Refining an antibody against a bacterial SET domain methyltransferase

The target is a bacterial SET domain-containing protein-lysine N-methyltransferase: MPKKIIQKALDRDFVRVGKSRIEGRGVFAKRKIPKGARIIEYKGKRRPVADLFTEREEEKAAHVYAFSLRPDTVIDGAIGGNESRFINHSCEPNCEAYTFDDKAYIYAMRDIGRGEELTFDYQLRRAFSAPRKKFDASDYICRCGSKNCLGTMLARNQRGSKG

The starting antibody Fv, with heavy (H:) and light (L:) chains each numbered sequentially and target residues left unprefixed, is: VH: EVQLVQSGAEVKKPGESLRISCKGSGYTFTNVLISWVRQMPGKGLEWMGRILPTDGLTNYSPSFQGHVTLSADKSISTAYLQWSSLKASDTAIYYCARRPLFGPPRLDSWGQGTLVTVSS VL: DIQMTQSPSSLSASVGDRVTITCRASQSVSNYLNWYQQKPGKAPKLLIYAADKLQSGVPSRFSGRLSGTDFTLTISSLQPEDFATYYCQQDFLNISTFGQGTKVEIK

Co-folded model of the target and the binder:
């Protein structure tokens, strides 16, 4: 059980999954994470963005595990993903994501204390389907609790006529 | 105050190697990405690539992938752009620019530029 | 690659004119679109980021707009110091590209 076990332990060195006050499950720091640190790769199956529109016709509105990799490609965290798929949204996040060499990584935007919940701004990196007749904005209500919360996880160009 | 100071002008021959530098001050060097931009004589701006000095990770424009190397030495707050074998078509001004690690992506501070002239 | 088609390539205008420069992205870039000003012999200067956010220290006569993949830079009343070349830049995900530039010249 050599390299795979070692790599998996290193990928989880900073984080654990637990119950979130924001929504469902969340990801929490197991130890202090200094500003600028690489925390975890966002793992999952690479898929064309176009597939999200086709598959959503019969499913619930949210592909909450889809992460933008390239304009035409997402990482689907539901398939072969890791703990990163449970990182919740905040309008005032403590993490941000970057893509290098066809991989996406989550970085600390500030010092993150032990036990603090990790969050990133979904508007920047999560793929949401373009609005359709079946699109329900209420599925994207933000409950992050931040002082300057927008009340929604939708990007500015996905919001209704009030955008 | 944020500053990016680039190494001085270079006059080289085709086939020679070159490394130019971009030294940052007035900010935490490991809390930004450093981007490199080429401007050929009389032409527009071309994004070459970027480096995250914290990890040494890079992205290259497809036009520059394999033709240049980006690197950084965070102990002296310096990023580098390097050619292993210059061509006459590499004659240009090269800018480094700071991209904050946090918030909307933008090149908010620029070096003064380094003129590289490659002629036989 | 996401291509940025900037127009016009050049324009002539007088002090006081309203000037509009456009960029079109070949694909969605969300609002990750920036505008830069460059004067001869100088490094570019950031004017607008996130499509419509004014950079600190930039005069309020500069503004940006976004509609889908179409982006505009507007100078509401052109000043003598605004004669320069303007570039848009998309910075979506991992690969960035600039538009071809628009030279604004005195009429």

Every structure and outcome here is a computed prediction, and none rests on a binding measurement.

Round one makes two swaps, H:L101I in CDR-H3 and L:Y32W in CDR-L1. H:Leu101 rests against Tyr98 and hydrogen-bonds to it through the backbone, while L:Tyr32 lies against Leu124. The variant ranks far worse than the start. The model cannot place it reliably, so we have no new contacts to read. Isoleucine branches closer to the backbone and tryptophan is bulkier, and either might disturb the fit.

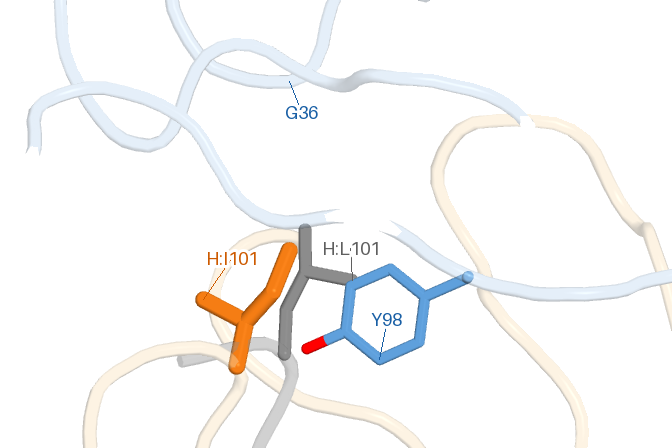
H:L101I near Gly36 and Tyr98, with the old side chain in gray, the new one in orange and target residues in blue. In every panel, a dashed line is a polar contact in that particular model; the text goes by what most predictions agree on, which may be fewer bonds.

Round two tries L:L93V alone. This CDR-L3 leucine touches Ser68, Arg70, Pro71 and Arg125. Predicted binding is weaker, and again the pose is uncertain. Valine is just as hydrophobic in character but a carbon shorter, so the likely lesson is that this patch needs leucine's reach and shape.

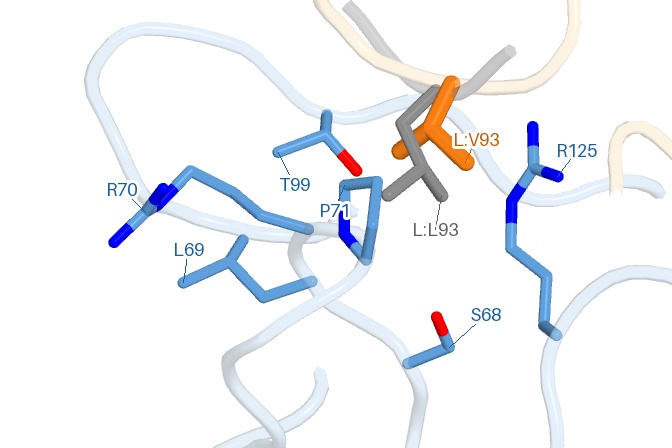
L:L93V with target residues Ser68, Arg70, Pro71 and Arg125 among those drawn.

Round three pairs L:L93Y, at that same leucine, with H:F102N. H:Phe102, in CDR-H3, lies against Lys35, Ala108 and Met109. The pair is inferior by the score and yields no dependable pose. Asparagine gives up a broad nonpolar face and tyrosine may crowd the leucine's site, but we cannot divide the blame.

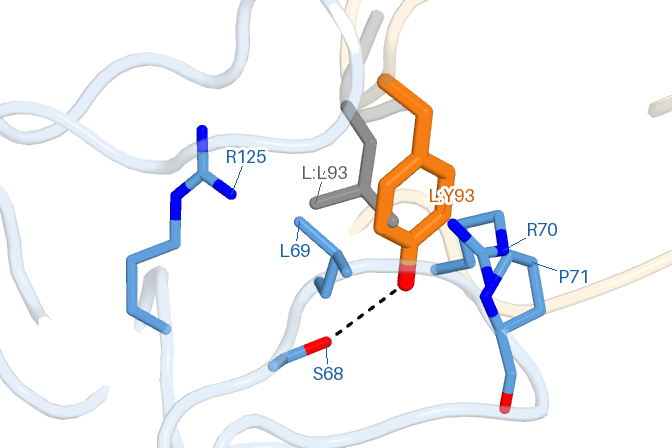
L:L93Y beside the target's Ser68 to Pro71 stretch and Arg125.

In round four we have H:N59Y, in CDR-H2. The asparagine hydrogen-bonds to the backbone of Thr99 and leans on Phe100. This design ranks worse, and its placement is unresolved. A large ring probably cannot reproduce the bond that a compact amide makes so close to the target's strand.

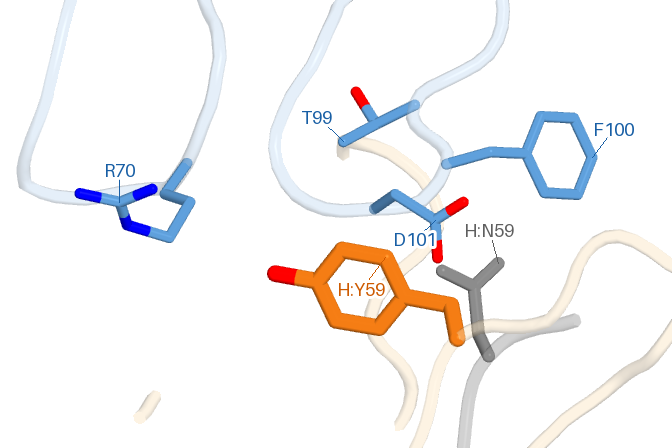
H:N59Y with Arg70, Thr99, Phe100 and Asp101 of the target.

Round five combines L:Y32F with L:K53Y. L:Tyr32 touches Leu124, whereas L:Lys53, in CDR-L2, has no consistent contact. Predicted binding is much weaker. One swap removes a hydroxyl and the other trades a charge for a ring; without a trustworthy pose, the contacts cannot tell us which matters.

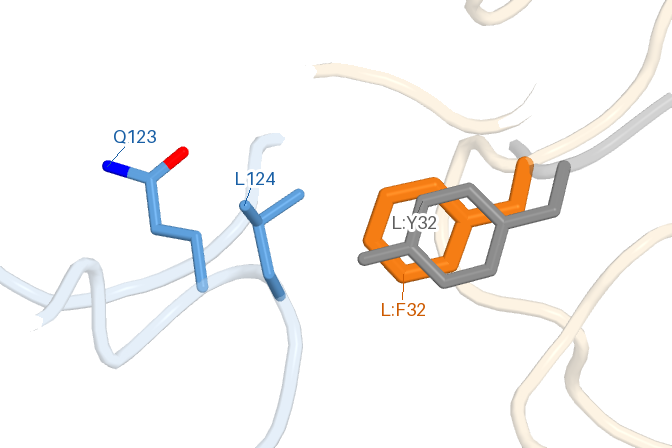
L:Y32F next to the target's Gln123 and Leu124.

Round six brings H:D55V together with L:Y32S. H:Asp55, in CDR-H2, hydrogen-bonds to Tyr107, and L:Tyr32 still sits against Leu124. By the score, the result is far inferior, with no settled pose. Valine cannot make the aspartate's hydrogen bond, which may contribute. It is tempting to call L:Tyr32 essential by now, but notice that each swap there has come with a second change.

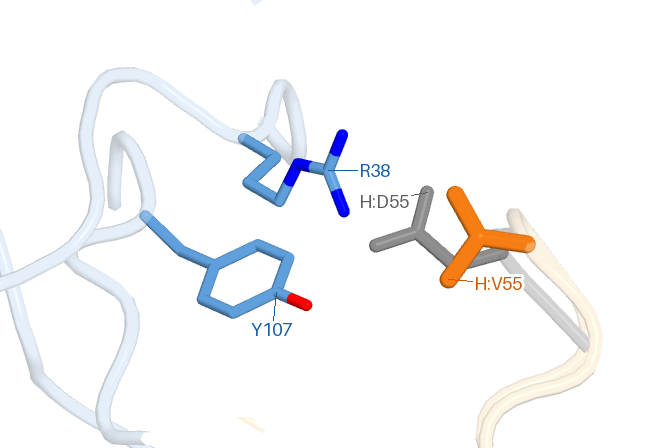
H:D55V near Arg38 and Tyr107, with the variant laid onto the earlier design's pose.

Round seven changes CDR-H3 twice, with H:R99N and H:F102Y. The arginine hydrogen-bonds to Tyr98, and the phenylalanine covers Lys35, Ala108 and Met109. The variant ranks far worse and cannot be positioned with confidence. Asparagine may be too short to reach Tyr98, or the added hydroxyl may sit badly on a largely nonpolar patch. The starting sequence remains the best design so far.

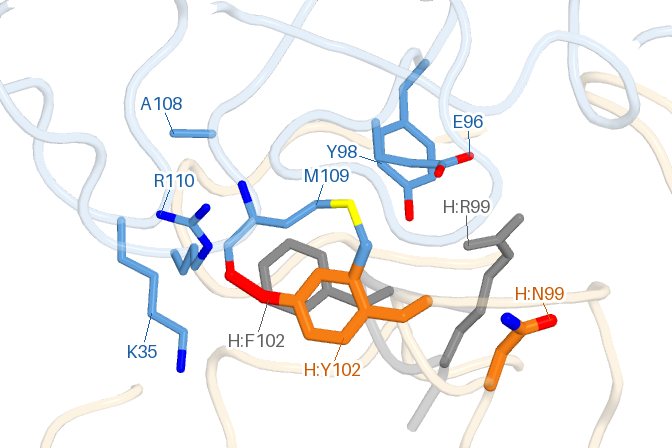
H:F102Y and H:R99N among target residues including Lys35, Tyr98, Ala108 and Met109.

For round eight, the swaps are H:N31D in CDR-H1 and L:Q27L in CDR-L1. H:Asn31 rests against Lys35, and L:Gln27 only grazes Pro71. Predicted binding is stronger, and both swaps carry forward. H:Asp31 forms a salt bridge with Lys35, while L:Leu27 brushes Pro71 and Asp72. Elsewhere, L:Asn94 picks up Arg70 and H:Phe102 loses touch with Lys35. Adding a negative charge beside a lysine, with almost no change in size, is the more obvious explanation, though neither swap is tested alone.

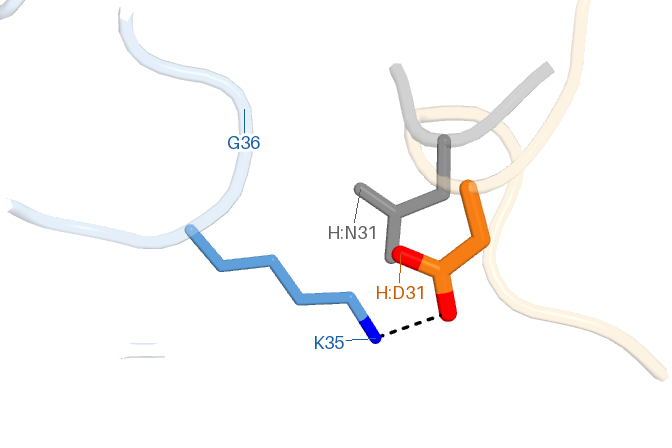
H:N31D beside the target's Lys35 and Gly36.

Round nine tests H:L52K. This CDR-H2 leucine nestles against Phe100 and Tyr107. Compared with the best design so far, the variant is inferior by the score, and no reliable pose emerges. Plausibly, a charged amine is costly to tuck against these aromatic rings, where it would lose contact with water.

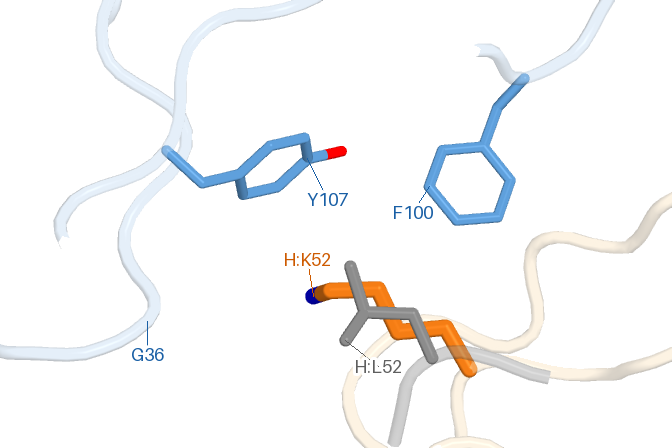
H:L52K with Gly36, Phe100 and Tyr107 of the target.

Round ten makes the swap H:P105R, at a CDR-H3 proline with no lasting target contact. It ranks better and becomes the best design so far. The arginine forms a salt bridge with Glu96. Around it, H:Phe102 gains Lys35 and Gly36, and L:Ser30 hydrogen-bonds to Gln123. The backbone bond from H:Gly103 to Glu96 goes, as do a bond from H:Arg50 to the Thr99 backbone and the contact of L:Tyr32 with Leu124. This gain belongs to a single swap. The new charge pair is its likely source, although removing a proline may also let the loop settle differently.

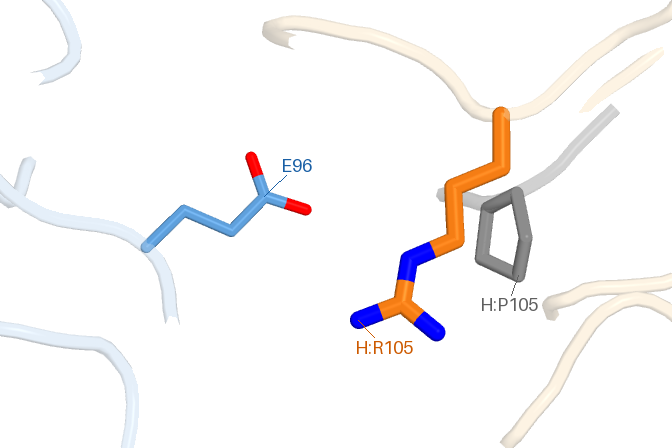
H:P105R and the target's Glu96.

Round eleven alters CDR-H2 with H:L52M and H:D55E. H:Leu52 lies against Phe100 and Tyr107, and H:Asp55 by this stage forms a salt bridge with Arg38. The pair is superior by the score, so we keep both. H:Met52 holds the leucine's contacts and also reaches Tyr98. H:Glu55 lies against Tyr107, without the salt bridge. In the light chain, L:Ser28 now meets Arg125 and L:Leu66 meets Asn157. Methionine is long and flexible like lysine but uncharged, which may be why it suits this aromatic cluster; still, the credit belongs to the two swaps together.

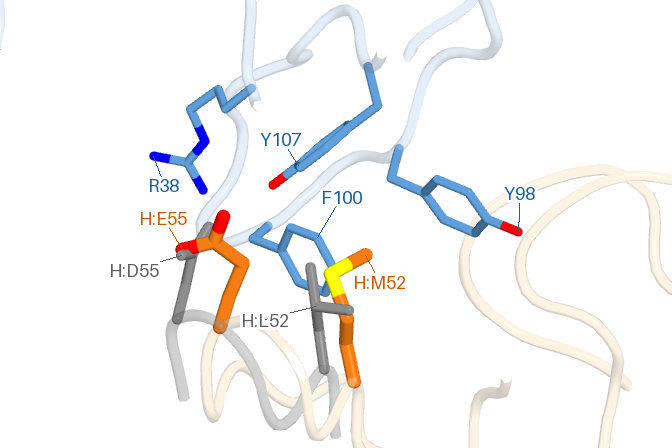
H:L52M and H:D55E with the target's Arg38, Tyr98, Phe100 and Tyr107.

Round twelve returns to H:Asn59, still bonded to the Thr99 backbone and resting on Phe100, with H:N59S. Predicted binding is weaker. Serine makes only glancing contact with those residues, the hydrogen bond is gone, and L:Leu66 loses Asn157. Since both a larger and a smaller side chain do worse here, the site seems to need the length and bonding geometry of asparagine.

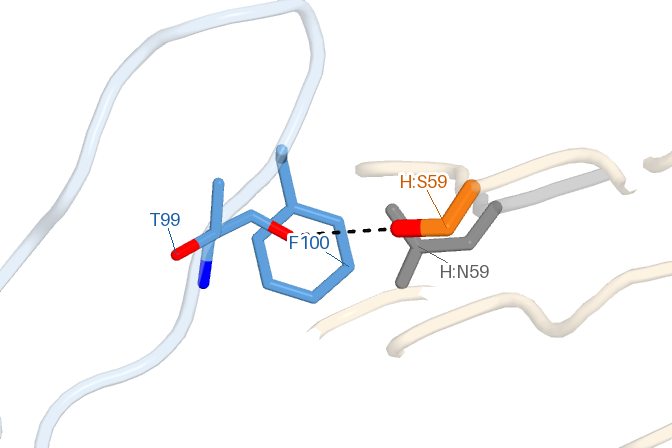
H:N59S next to the target's Thr99 and Phe100.

Round thirteen combines H:L101I and H:F102Y. H:Leu101 has its backbone bond and side-chain contact with Tyr98, while H:Phe102 now spans Lys35, Gly36, Glu96, Tyr107, Ala108 and Met109. This variant ranks far worse. Isoleucine keeps both interactions with Tyr98, but tyrosine retains only Lys35 and Met109. H:Arg50 also loses Tyr98, and L:Ser28 gains a hydrogen bond to Gln158. The contacts suggest that the hydroxyl keeps the ring from seating fully. Yet each swap has also appeared in another pair with a large drop, so isoleucine remains a suspect too.

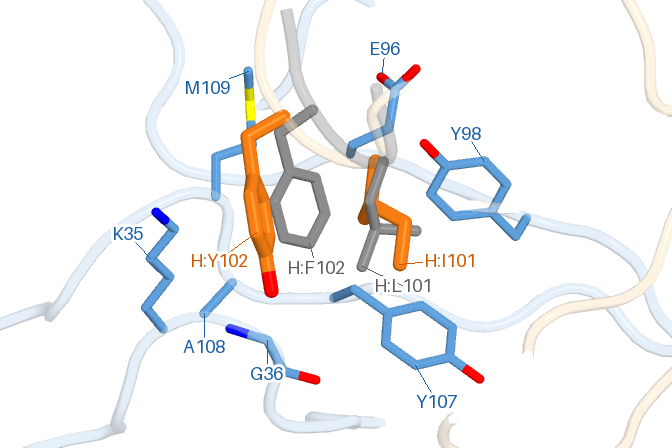
H:F102Y and H:L101I with target residues including Lys35, Glu96, Tyr98, Tyr107 and Met109.

In round fourteen the swaps are H:R99K and L:Y32P. H:Arg99 both hydrogen-bonds to Tyr98 and rests against it, and L:Tyr32 now touches Gln123. The ranking is about the same, so the best design so far stands. Lysine keeps the hydrogen bond, while proline makes no consistent contact. New bonds involving backbone atoms join H:Gly103 to Glu96, H:Arg105 to Ala97 and L:Val29 to Asn157. Meanwhile L:Ser28 loses Arg125, and L:Gly68 loses its backbone bond to Asn157. The gains and losses may simply offset each other.

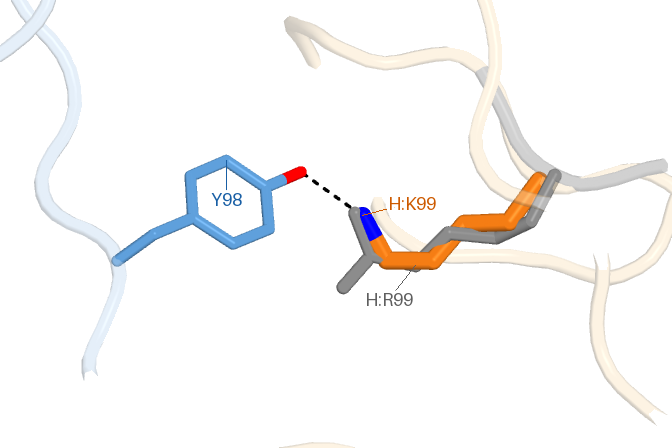
H:R99K beside the target's Tyr98.

Round fifteen takes L:Y32P alone, again replacing the tyrosine that touches Gln123. Predicted binding is essentially unchanged, and the swap is not kept. Proline lies against Leu124, as does L:Phe92, and H:Phe102 gains Tyr98. L:Ser28 loses Arg125, and both L:Leu66 and L:Gly68 lose Asn157. So the tyrosine ring appears dispensable in this design. The earlier drops may have come from the partner swaps, the particular replacements or the different starting interface.

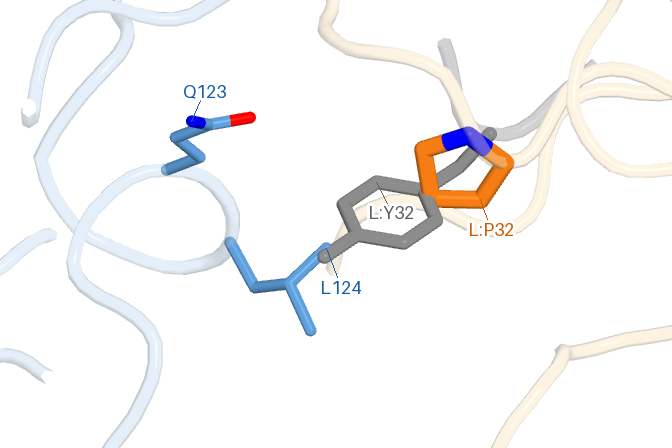
L:Y32P with Gln123 and Leu124 of the target.

Round sixteen pairs H:T28D with H:R99K. H:Thr28, in CDR-H1, has no regular target contact, and H:Arg99 is bonded to and resting on Tyr98. By the score the variant is roughly level, and neither swap carries forward. The aspartate finds no partner, and this time lysine only skims Tyr98. H:Phe102 gains Tyr98, while backbone bonds form from H:Gly103 to Glu96 and from L:Ala50 to Arg156, perhaps compensating. An added charge seems to offer little when nothing is there to pair with it.

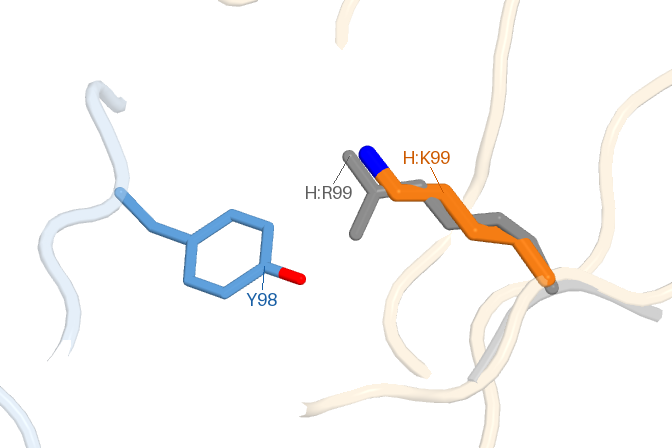
H:R99K and the target's Tyr98.

The best design overall is the one from round eleven, carrying H:N31D, H:L52M, H:D55E, H:P105R and L:Q27L. It ranks far better than the start, and its predicted interface is moderately confident. Its sequence is: VH: EVQLVQSGAEVKKPGESLRISCKGSGYTFTDVLISWVRQMPGKGLEWMGRIMPTEGLTNYSPSFQGHVTLSADKSISTAYLQWSSLKASDTAIYYCARRPLFGPRRLDSWGQGTLVTVSS VL: DIQMTQSPSSLSASVGDRVTITCRASLSVSNYLNWYQQKPGKAPKLLIYAADKLQSGVPSRFSGRLSGTDFTLTISSLQPEDFATYYCQQDFLNISTFGQGTKVEIK

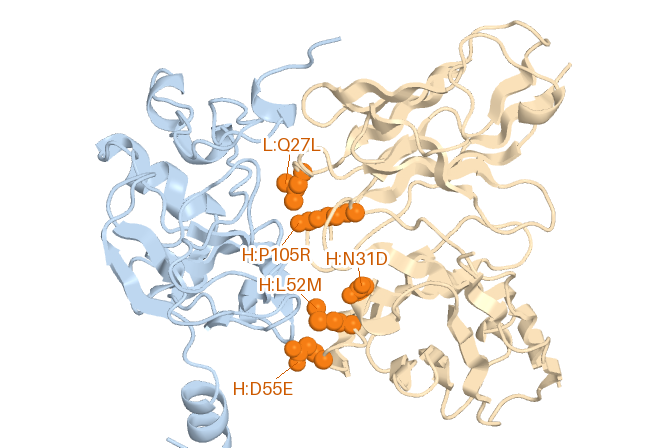
The whole final complex, with the target in pale blue, the binder in pale orange and side chains that differ from the start as orange spheres.

So what does this target want? The predictions favor a heavy chain that covers the aromatic cluster of Tyr98, Phe100 and Tyr107 with uncharged side chains, such as H:Met52 and H:Leu101, and keeps H:Phe102 on the neighboring patch around Ala108 and Met109. They favor H:Asn59 for its bond to the Thr99 backbone, and a long basic residue, arginine or lysine, at heavy position 99 beside Tyr98. Charges do best with a clear partner: H:Arg105 with Glu96 is the cleanest case, H:Asp31 with Lys35 is supported as part of a pair, and L:Asp52 meets Arg156 from the start. On the light chain, the predictions favor L:Leu93 against Arg70 and Pro71, while position 32 can accept proline in the refined design.

They argue against lysine at heavy position 52, tyrosine or serine at heavy position 59, and valine at light position 93. They also suggest caution with even conservative swaps at H:Leu101 and H:Phe102, since every variant that changes either one ranks worse, though always with a second swap present.